# Lecture Notes: Redesigning a Nanobody Against a DRTGG Domain

The target is a DRTGG domain-containing protein from a Spirochaetaceae bacterium.

Target sequence: MTVEEIVKIVNGSIVTSTDISHNHAVSYGFASDLMSDVLTVTADQVLLITGLSNAQTVRTAMMSDIHVVLFGRNKKVTAEMRSLAEQNEIVLLSTAYSVFRAAGELYRAGLKPIF

Starting nanobody, numbered sequentially from its first residue: QVQLVESGGGLVQAGDSLRLSCAASGRNFDIIPNAWFRQAPGKEREFVAAIGRSGTFTYYADSVRGRFTISKDNAKNTVNLRMNSLKSEDTAIYYCAAKVRLYDSSGNPLRKEMYWGQGTQVTVSS

Predicted complex (target, then binder):
């Protein structure tokens, strides 16, 4: 699943200027606001879906080799978050959908669960 | 094979400090321990702290933020946890962990796994 497909499915937007490459294709979804659980993720090609929009979430994605993060409920993405993500080849996405709706639409569209 | 060994646990009084160390060895040269977890009797294993590859990015559980410090020594291939202002609630077995990329016999990358140490007991008496 590509970034463009994700954005279409969740009626979202890309909020970073990171160049999109094959490294941003995802096969798995993981929805969590608990960053300690995100740190235990071992799968590659994971989309993180979360309502927790802050710089620590971006740092947690970096540590887990997560390159695509979708924030629910139009949560604000700060300049610090964008800069950190862009420096580390991470694409940040935003949607008005709740985390549950975004995860559900992506799961129905073929995104696989980790657990 | 990655082998993780914790050290530095023991019995201390509330308010004391303690330093845990974790060493890793193995043929997968980029593998360095990068996290601490703990498990109290009758509870699930919980996250304590993590450190990024460069050693500059850190993340802490709320229950330990401001009291515990994770650090690395890349020369010794170790990760450390300095625990200050210990409380009875910090009593647990402390495990270090590493994410390890597995490889097939031809050297092609496979999946990642979490490796865990055997644990070191920390007991804080009041």

Every structure and every effect on binding below is computed from models, not measured, so read each one as a prediction.

## T58V with K112R

The starting nanobody is the first parent. In CDR2, the backbone of Thr58 hydrogen-bonds to target Gln56. In CDR3, Lys112 packs on target Thr42 and forms salt bridges with target Asp44 and Asp65. The substitutions are T58V and K112R.

Predicted affinity decreases, and the parent stays. The model does not settle on a reliable placement, so the new contacts are unknown. Arg keeps the positive charge of Lys, so lost charge is not the explanation; its bulkier end group may fit less well, but the pair cannot be separated.

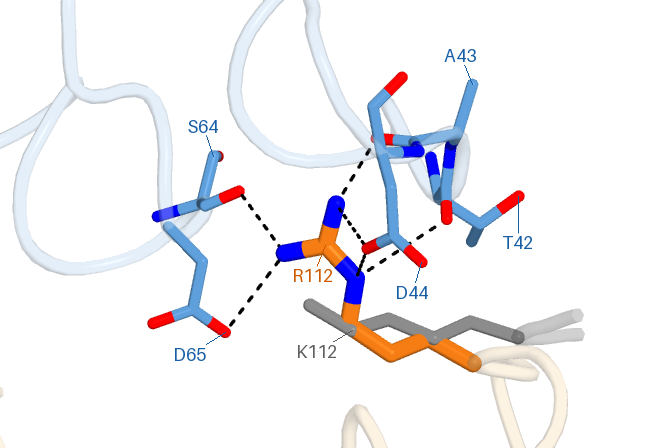
K112R, with the old side chain in gray, the new one in orange and target residues Thr42, Ala43, Asp44, Ser64 and Asp65 in blue. In every panel, a dashed line is a polar contact in that particular model; the description keeps to bonds found in a majority of the models.

## K99A

Lys99 sits in CDR3. Its side chain hydrogen-bonds to the backbone of target Leu39 and Val41 and to target Ser64, and it packs on target Thr40. K99A is the only substitution.

This is predicted to be damaging, and the parent is kept. No dependable pose emerges, but the likely reason is simple: Ala is too short and too nonpolar to replace those hydrogen bonds.

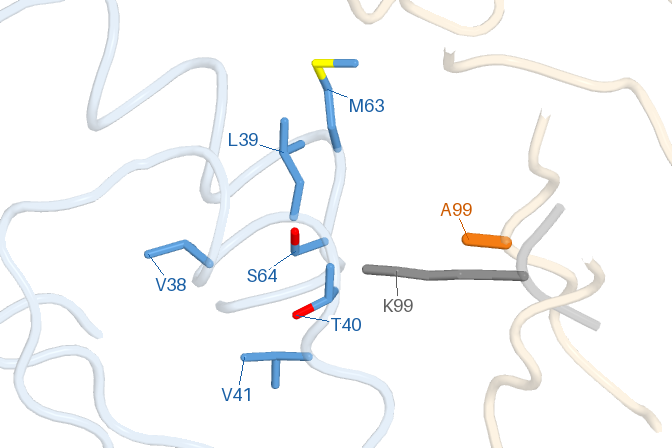
K99A, with target residues Val38, Leu39, Thr40, Val41, Met63 and Ser64.

## Y59S with R101K

Tyr59, in CDR2, packs on target Met35, Leu39 and Gln56. Arg101, in CDR3, forms a salt bridge with target Asp44. The variant carries Y59S and R101K.

Computed binding goes down, so the parent is unchanged. The new interface is not modelled with confidence. Ser lacks the aromatic ring that covers Met35 and Leu39, which probably hurts, while Lys at least retains the charge of Arg. The share of each substitution is unknown.

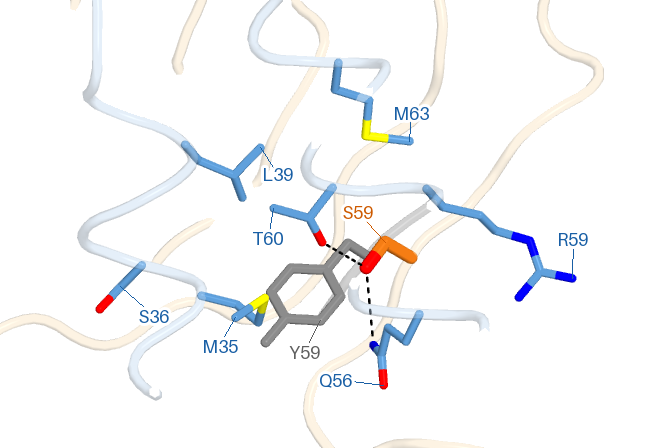
Y59S, with target residues Met35, Ser36, Leu39, Gln56, Arg59, Thr60 and Met63.

## F57L with L110I

Phe57 in CDR2 packs on target Gln56, Arg59 and Met63. Leu110 in CDR3 makes only slight contact with target Asp44. The substitutions are F57L and L110I.

The pair is predicted to be tolerated, with essentially no change, and the parent is retained. Leu57 now packs on target Met62 and Met63, while Ile110 has no lasting contact. Leu is smaller than Phe but still hydrophobic, which plausibly suits the two Met side chains.

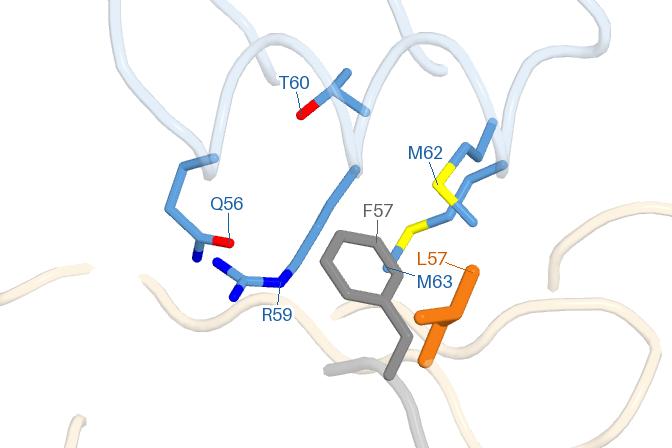
F57L, with target residues Gln56, Arg59, Thr60, Met62 and Met63.

## N34T

Asn34 lies in CDR1 and has no stable contact with the target. N34T is made alone.

Predicted affinity increases, and the variant becomes the new parent. Thr34 does not touch the target either. Elsewhere, Arg53 gains a salt bridge with target Asp65, Lys99 packs on target Val41 and Met114 packs on target Thr42, while Lys112 loses its salt bridge with Asp65. Residue 34 must act indirectly, and the contacts do not show how.

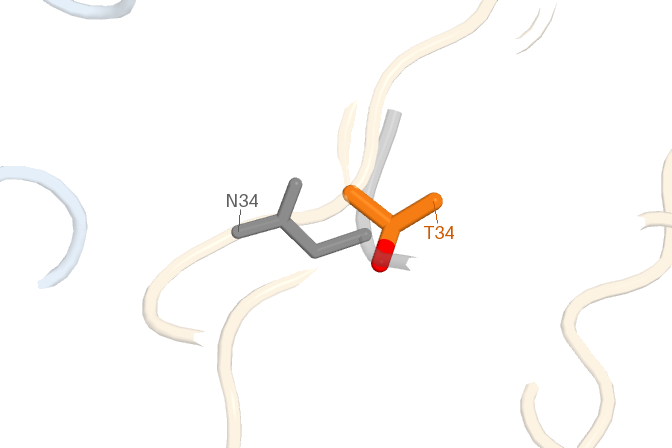
N34T, where no target residue is close enough to be drawn.

## A50V with E113L

Ala50, in CDR2, lightly touches target Leu39 and Met63. Glu113, in CDR3, brushes target Thr42. The variant combines A50V and E113L.

Computed binding drops sharply, and the parent stands. There is no trustworthy pose to inspect. Val is bulkier than Ala, so crowding at position 50 is one possibility, but E113L could equally be responsible.

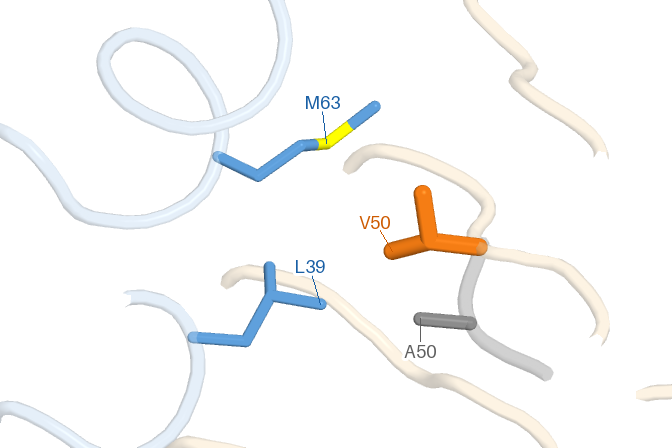
A50V, with target residues Leu39 and Met63.

## I32E with R53N and T58R

Ile32 in CDR1 packs on target Ser64 and Asp65. In CDR2, Arg53 forms a salt bridge with Asp65, and the backbone of Thr58 hydrogen-bonds to target Gln56. The substitutions are I32E, R53N and T58R.

The combination is predicted to be damaging, and the parent remains. None of the three new residues holds a steady contact. Lys99 gains a hydrogen bond to Ser64 and Lys112 a salt bridge with Asp65, but Pro33 no longer packs on target Met63. Charge offers a likely reason: the variant adds a negative residue near Asp65 and removes a positive one.

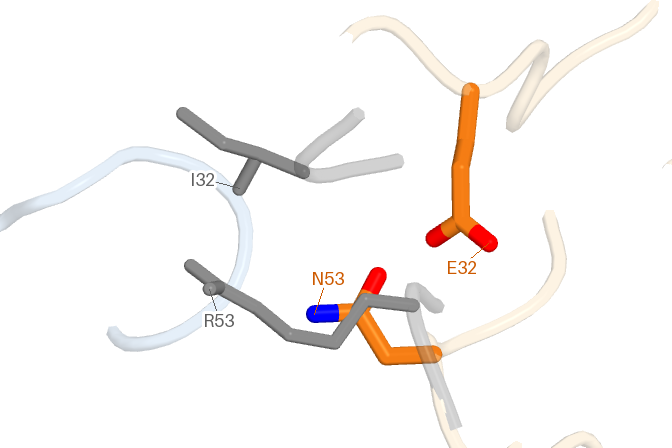
I32E and R53N, with the old binder laid onto the new pose; no target residue is close enough to be drawn.

## I32L with Y59D

Ile32 still packs on target Ser64 and Asp65, and Tyr59 on target Met35 and Gln56. This variant brings I32L and Y59D.

Predicted affinity falls steeply, leaving the parent in place. The model gives no firm view of the new contacts. Asp is much smaller than Tyr and has no ring, so it probably cannot replace the lost packing. I32L is a milder change, though its effect is not isolated.

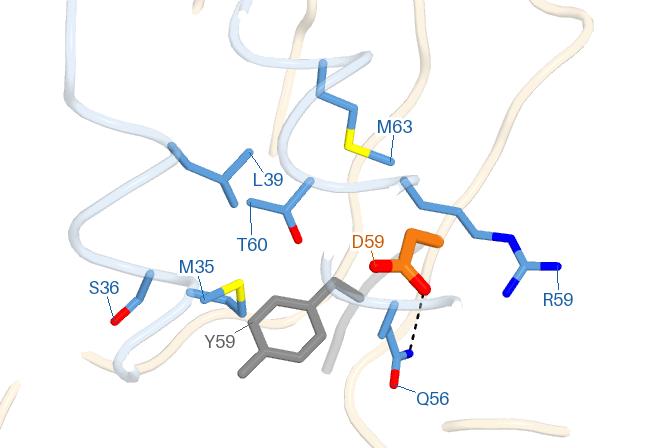
Y59D, with target residues Met35, Ser36, Leu39, Gln56, Arg59, Thr60 and Met63.

## G52W

Gly52, in CDR2, comes just within reach of target Met63. Here G52W stands alone.

Computed binding goes down, and the parent is kept. The new placement is uncertain. Trp is the largest side chain and Gly has none, so a clash or a shifted loop is the likely cause.

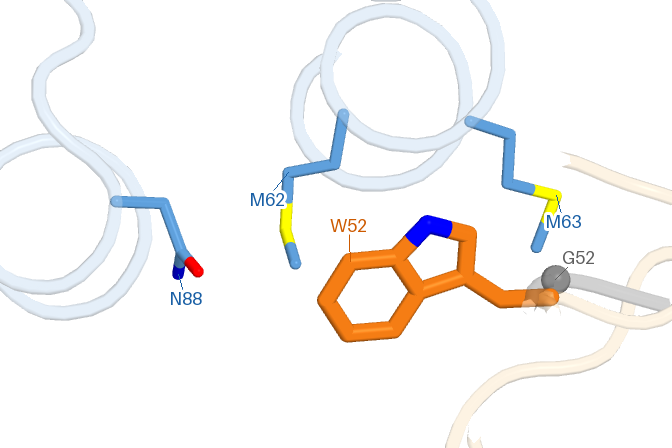
G52W, with target residues Met62, Met63 and Asn88.

## Y59E with K99T

Tyr59 packs on target Met35 and Gln56. The Lys99 side chain hydrogen-bonds to the backbone of target Leu39 and Val41 and packs on target Thr40 and Val41. The substitutions are Y59E and K99T.

The pair is predicted to be tolerated: binding is about level, and the parent, with Tyr59 and Lys99, carries on. Glu59 packs on target Gln56 and Met63 and forms a salt bridge with target Arg59, while Thr99 only grazes target Leu39 and Thr42. Ala50 gains packing on Leu39, and Met114 loses Thr42. The new salt bridge may offset what Lys99 gave up.

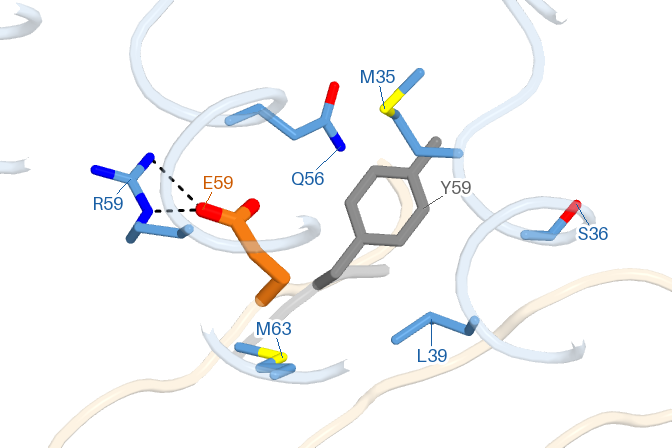
Y59E, with target residues Met35, Ser36, Leu39, Gln56, Arg59 and Met63.

## F57S with K99Y

In the parent, Phe57 packs on target Arg59, Met62, Met63 and Leu84, and Lys99 keeps the contacts just described. The variant has F57S and K99Y.

This is predicted to be severely damaging, and the parent holds. No pose can be relied on. Ser is small and polar, a poor match for Met62, Met63 and Leu84, but K99Y may contribute as well.

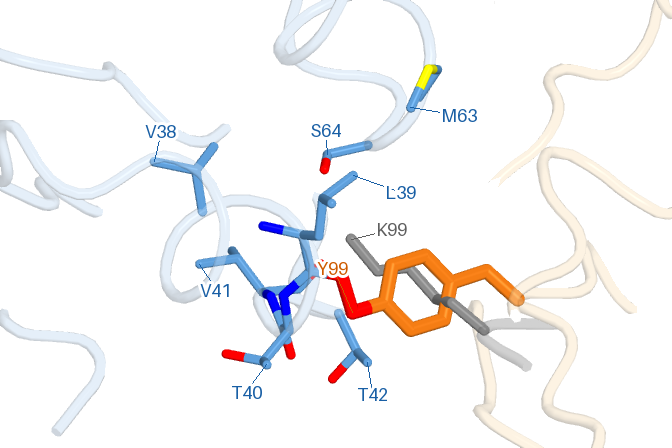
K99Y, with target residues Val38, Leu39, Thr40, Val41, Thr42, Met63 and Ser64.

## I51V

Ile51 in CDR2 makes marginal contact with target Met63. I51V is the sole substitution.

Predicted affinity is about the same, and the parent is not replaced. Val51 keeps the same marginal contact, as expected when one hydrophobic side chain gives way to a slightly smaller one.

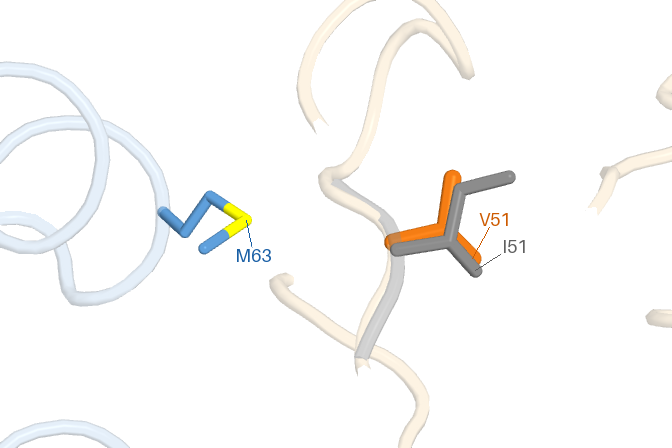
I51V, with target residue Met63.

## K99H with R101K

Lys99 still hydrogen-bonds to the backbone of target Leu39 and Val41, and Arg101 still pairs with target Asp44. The substitutions are K99H and R101K.

Computed binding goes down, so the parent survives. The new contacts cannot be read with confidence. His is shorter than Lys and mostly uncharged at neutral pH, so it may not reproduce the same bonds; the part played by R101K is unclear.

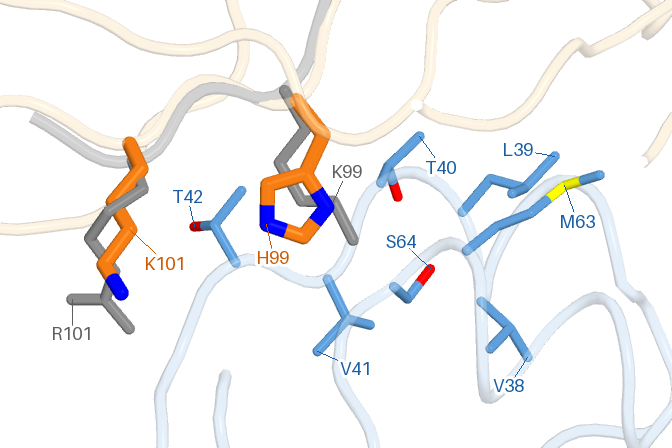
K99H and R101K, with target residues Val38, Leu39, Thr40, Val41, Thr42, Met63 and Ser64.

## F57L with K112Y

Phe57 packs on target Arg59, Met62, Met63 and Leu84. Lys112 packs on target Thr42 and forms a salt bridge with target Asp44. The variant joins F57L to K112Y.

The pair is predicted to be advantageous and becomes the parent. Leu57 keeps Arg59, Met62 and Met63. Tyr112 packs on target Thr42, Asp44 and Asp65 and hydrogen-bonds to Asp65. Lys99 gains a hydrogen bond to the backbone of target Ser64 but loses Leu39 and Thr40. Tyr can combine packing with a hydrogen bond, which may repay the lost salt bridge.

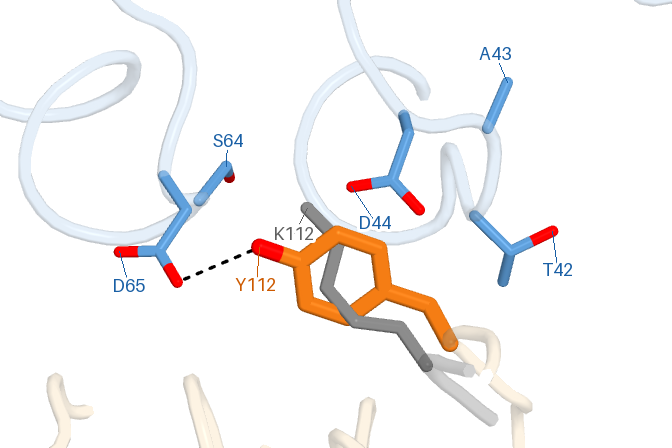
K112Y, with target residues Thr42, Ala43, Asp44, Ser64 and Asp65.

## S54N with E113A

Ser54 in CDR2 has no steady target contact, and Glu113 in CDR3 only skims target Thr42. The substitutions are S54N and E113A.

Predicted affinity increases, and both changes enter the parent. Yet Asn54 still touches nothing, and Ala113 skims Thr42 as before. The contacts do not explain the gain.

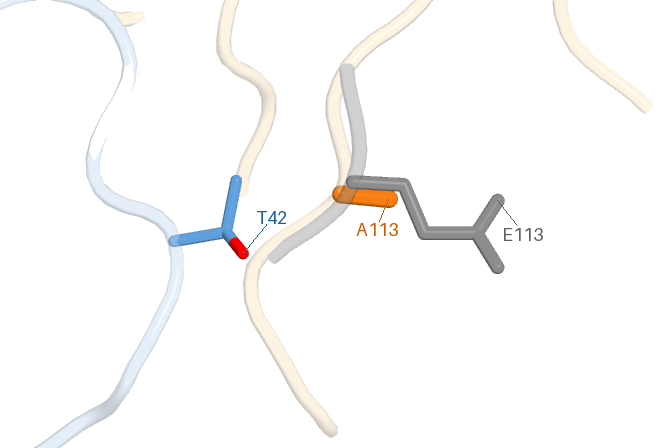
E113A, with target residue Thr42.

## P33L with T58S

Pro33, in CDR1, packs on target Leu39 and Met63. Thr58 now has no stable contact. The variant introduces P33L and T58S.

Computed binding goes up, giving a new parent. Leu33 packs on the same two residues, Ser58 lightly meets target Gln56, and Lys99 stops packing on target Val41. Leu is a flexible hydrophobic side chain that suits Leu39 and Met63, though the credit cannot be assigned.

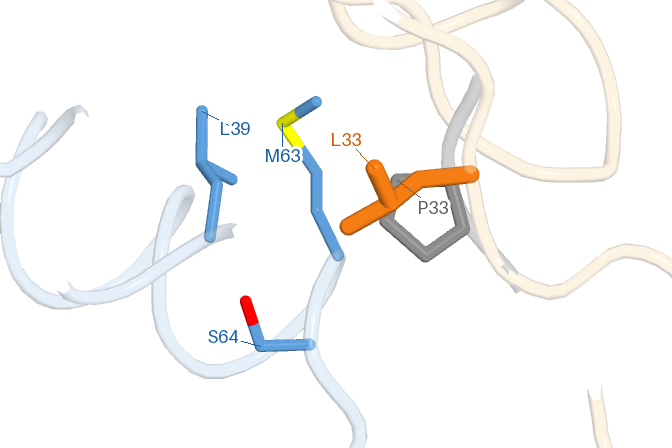
P33L, with target residues Leu39, Met63 and Ser64.

## I51V with K99A and L110I

Ile51 slightly touches target Met63, Leu110 slightly touches target Asp44, and the Lys99 side chain hydrogen-bonds to the backbone of target Val41 and Ser64. The substitutions are I51V, K99A and L110I.

The trio is predicted to be advantageous, and it becomes the parent. Ala99 barely meets target Thr42, Val51 stays near Met63, and Ile110 has no firm contact. Tyr59 regains Leu39, Arg101 adds a salt bridge with target Asp65, and Tyr112 packs on target Ala43 but loses its hydrogen bond to Asp65. Ile32 and Phe37 also lose contacts, with Asp65 and target Thr40. K99A alone was unfavorable in the first parent, so its effect may depend on its surroundings, which now include Tyr112.

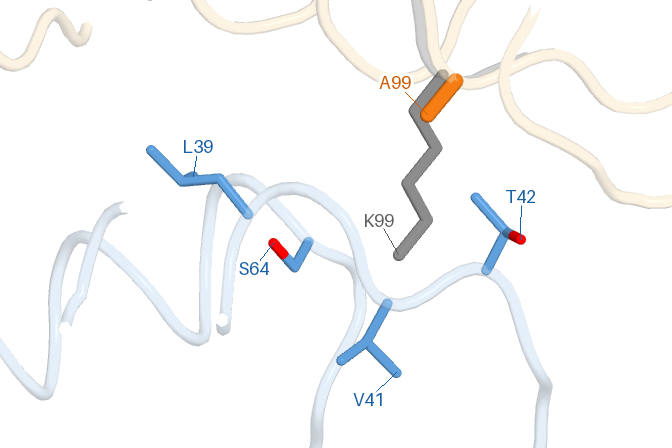
K99A, with target residues Leu39, Val41, Thr42 and Ser64.

## S58D with Y59G

Ser58 makes faint contact with target Met63, and Tyr59 packs on target Met35, Leu39 and Gln56. The substitutions are S58D and Y59G.

Predicted affinity decreases severely, and the parent stands. The pose is unreliable. Gly has no side chain to replace the packing of Tyr, a probable cause, although S58D may add to the damage.

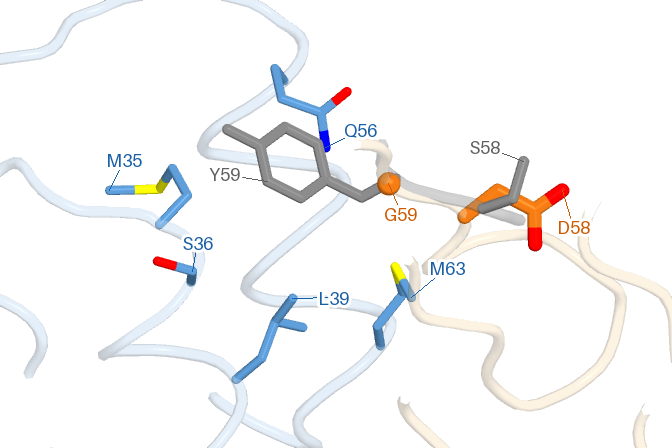
Y59G and S58D, with the variant laid onto the earlier design's pose and target residues Met35, Ser36, Leu39, Gln56 and Met63.

## The final design

The best design overall is the parent that entered the last comparison, the one created by I51V, K99A and L110I. It also carries N34T, F57L, K112Y, S54N, E113A, P33L and T58S, and its predicted affinity is far above that of the starting nanobody.

Final nanobody sequence: QVQLVESGGGLVQAGDSLRLSCAASGRNFDIILTAWFRQAPGKEREFVAAVGRNGTLSYYADSVRGRFTISKDNAKNTVNLRMNSLKSEDTAIYYCAAAVRLYDSSGNPIRYAMYWGQGTQVTVSS

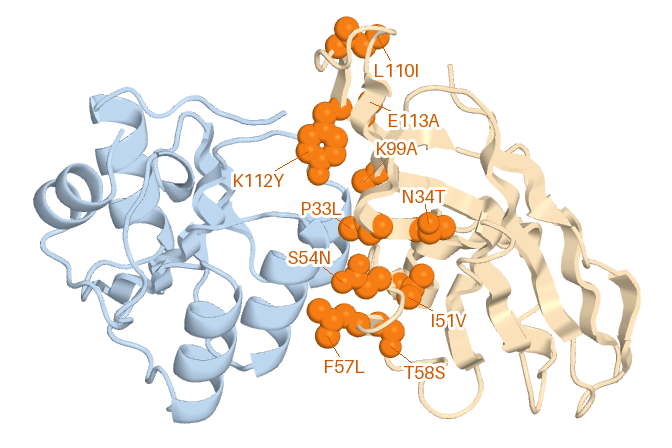
The whole final complex, with the target in pale blue, the binder in pale orange and the side chains that differ from the start as orange spheres.

## What this target wants from a binder

The predictions favor hydrophobic side chains over the target's Leu39, Met62 and Met63. Leu33, Leu57 and framework Phe47 fill this role. Position 57 accepts Phe or Leu, while Ser appears only in a much weaker pair.

Position 59 favors Tyr, which covers Met35, Leu39 and Gln56. Ser, Asp and Gly all appear in weaker variants, each with a partner substitution. Glu is tolerated alongside K99T, perhaps because it can pair with the target's Arg59.

The acidic residues Asp44 and Asp65 favor positive partners: Arg101 reaches both and Arg53 reaches Asp65. Lys at 101 occurs only in weaker pairs. Adding negative charge near Asp65 looks unwise, though I32E was tested only in combination.

Position 112 does not need a charge. Tyr, packing on Thr42 and Ala43, belongs to the best design. Position 99 depends on context: Lys is preferred to Ala early on, yet Ala sits in the final design.

Bulk is risky at position 52, where Trp fails alone, and perhaps at 50. Finally, N34T helps without touching the target, so a residue outside the contact surface can still matter.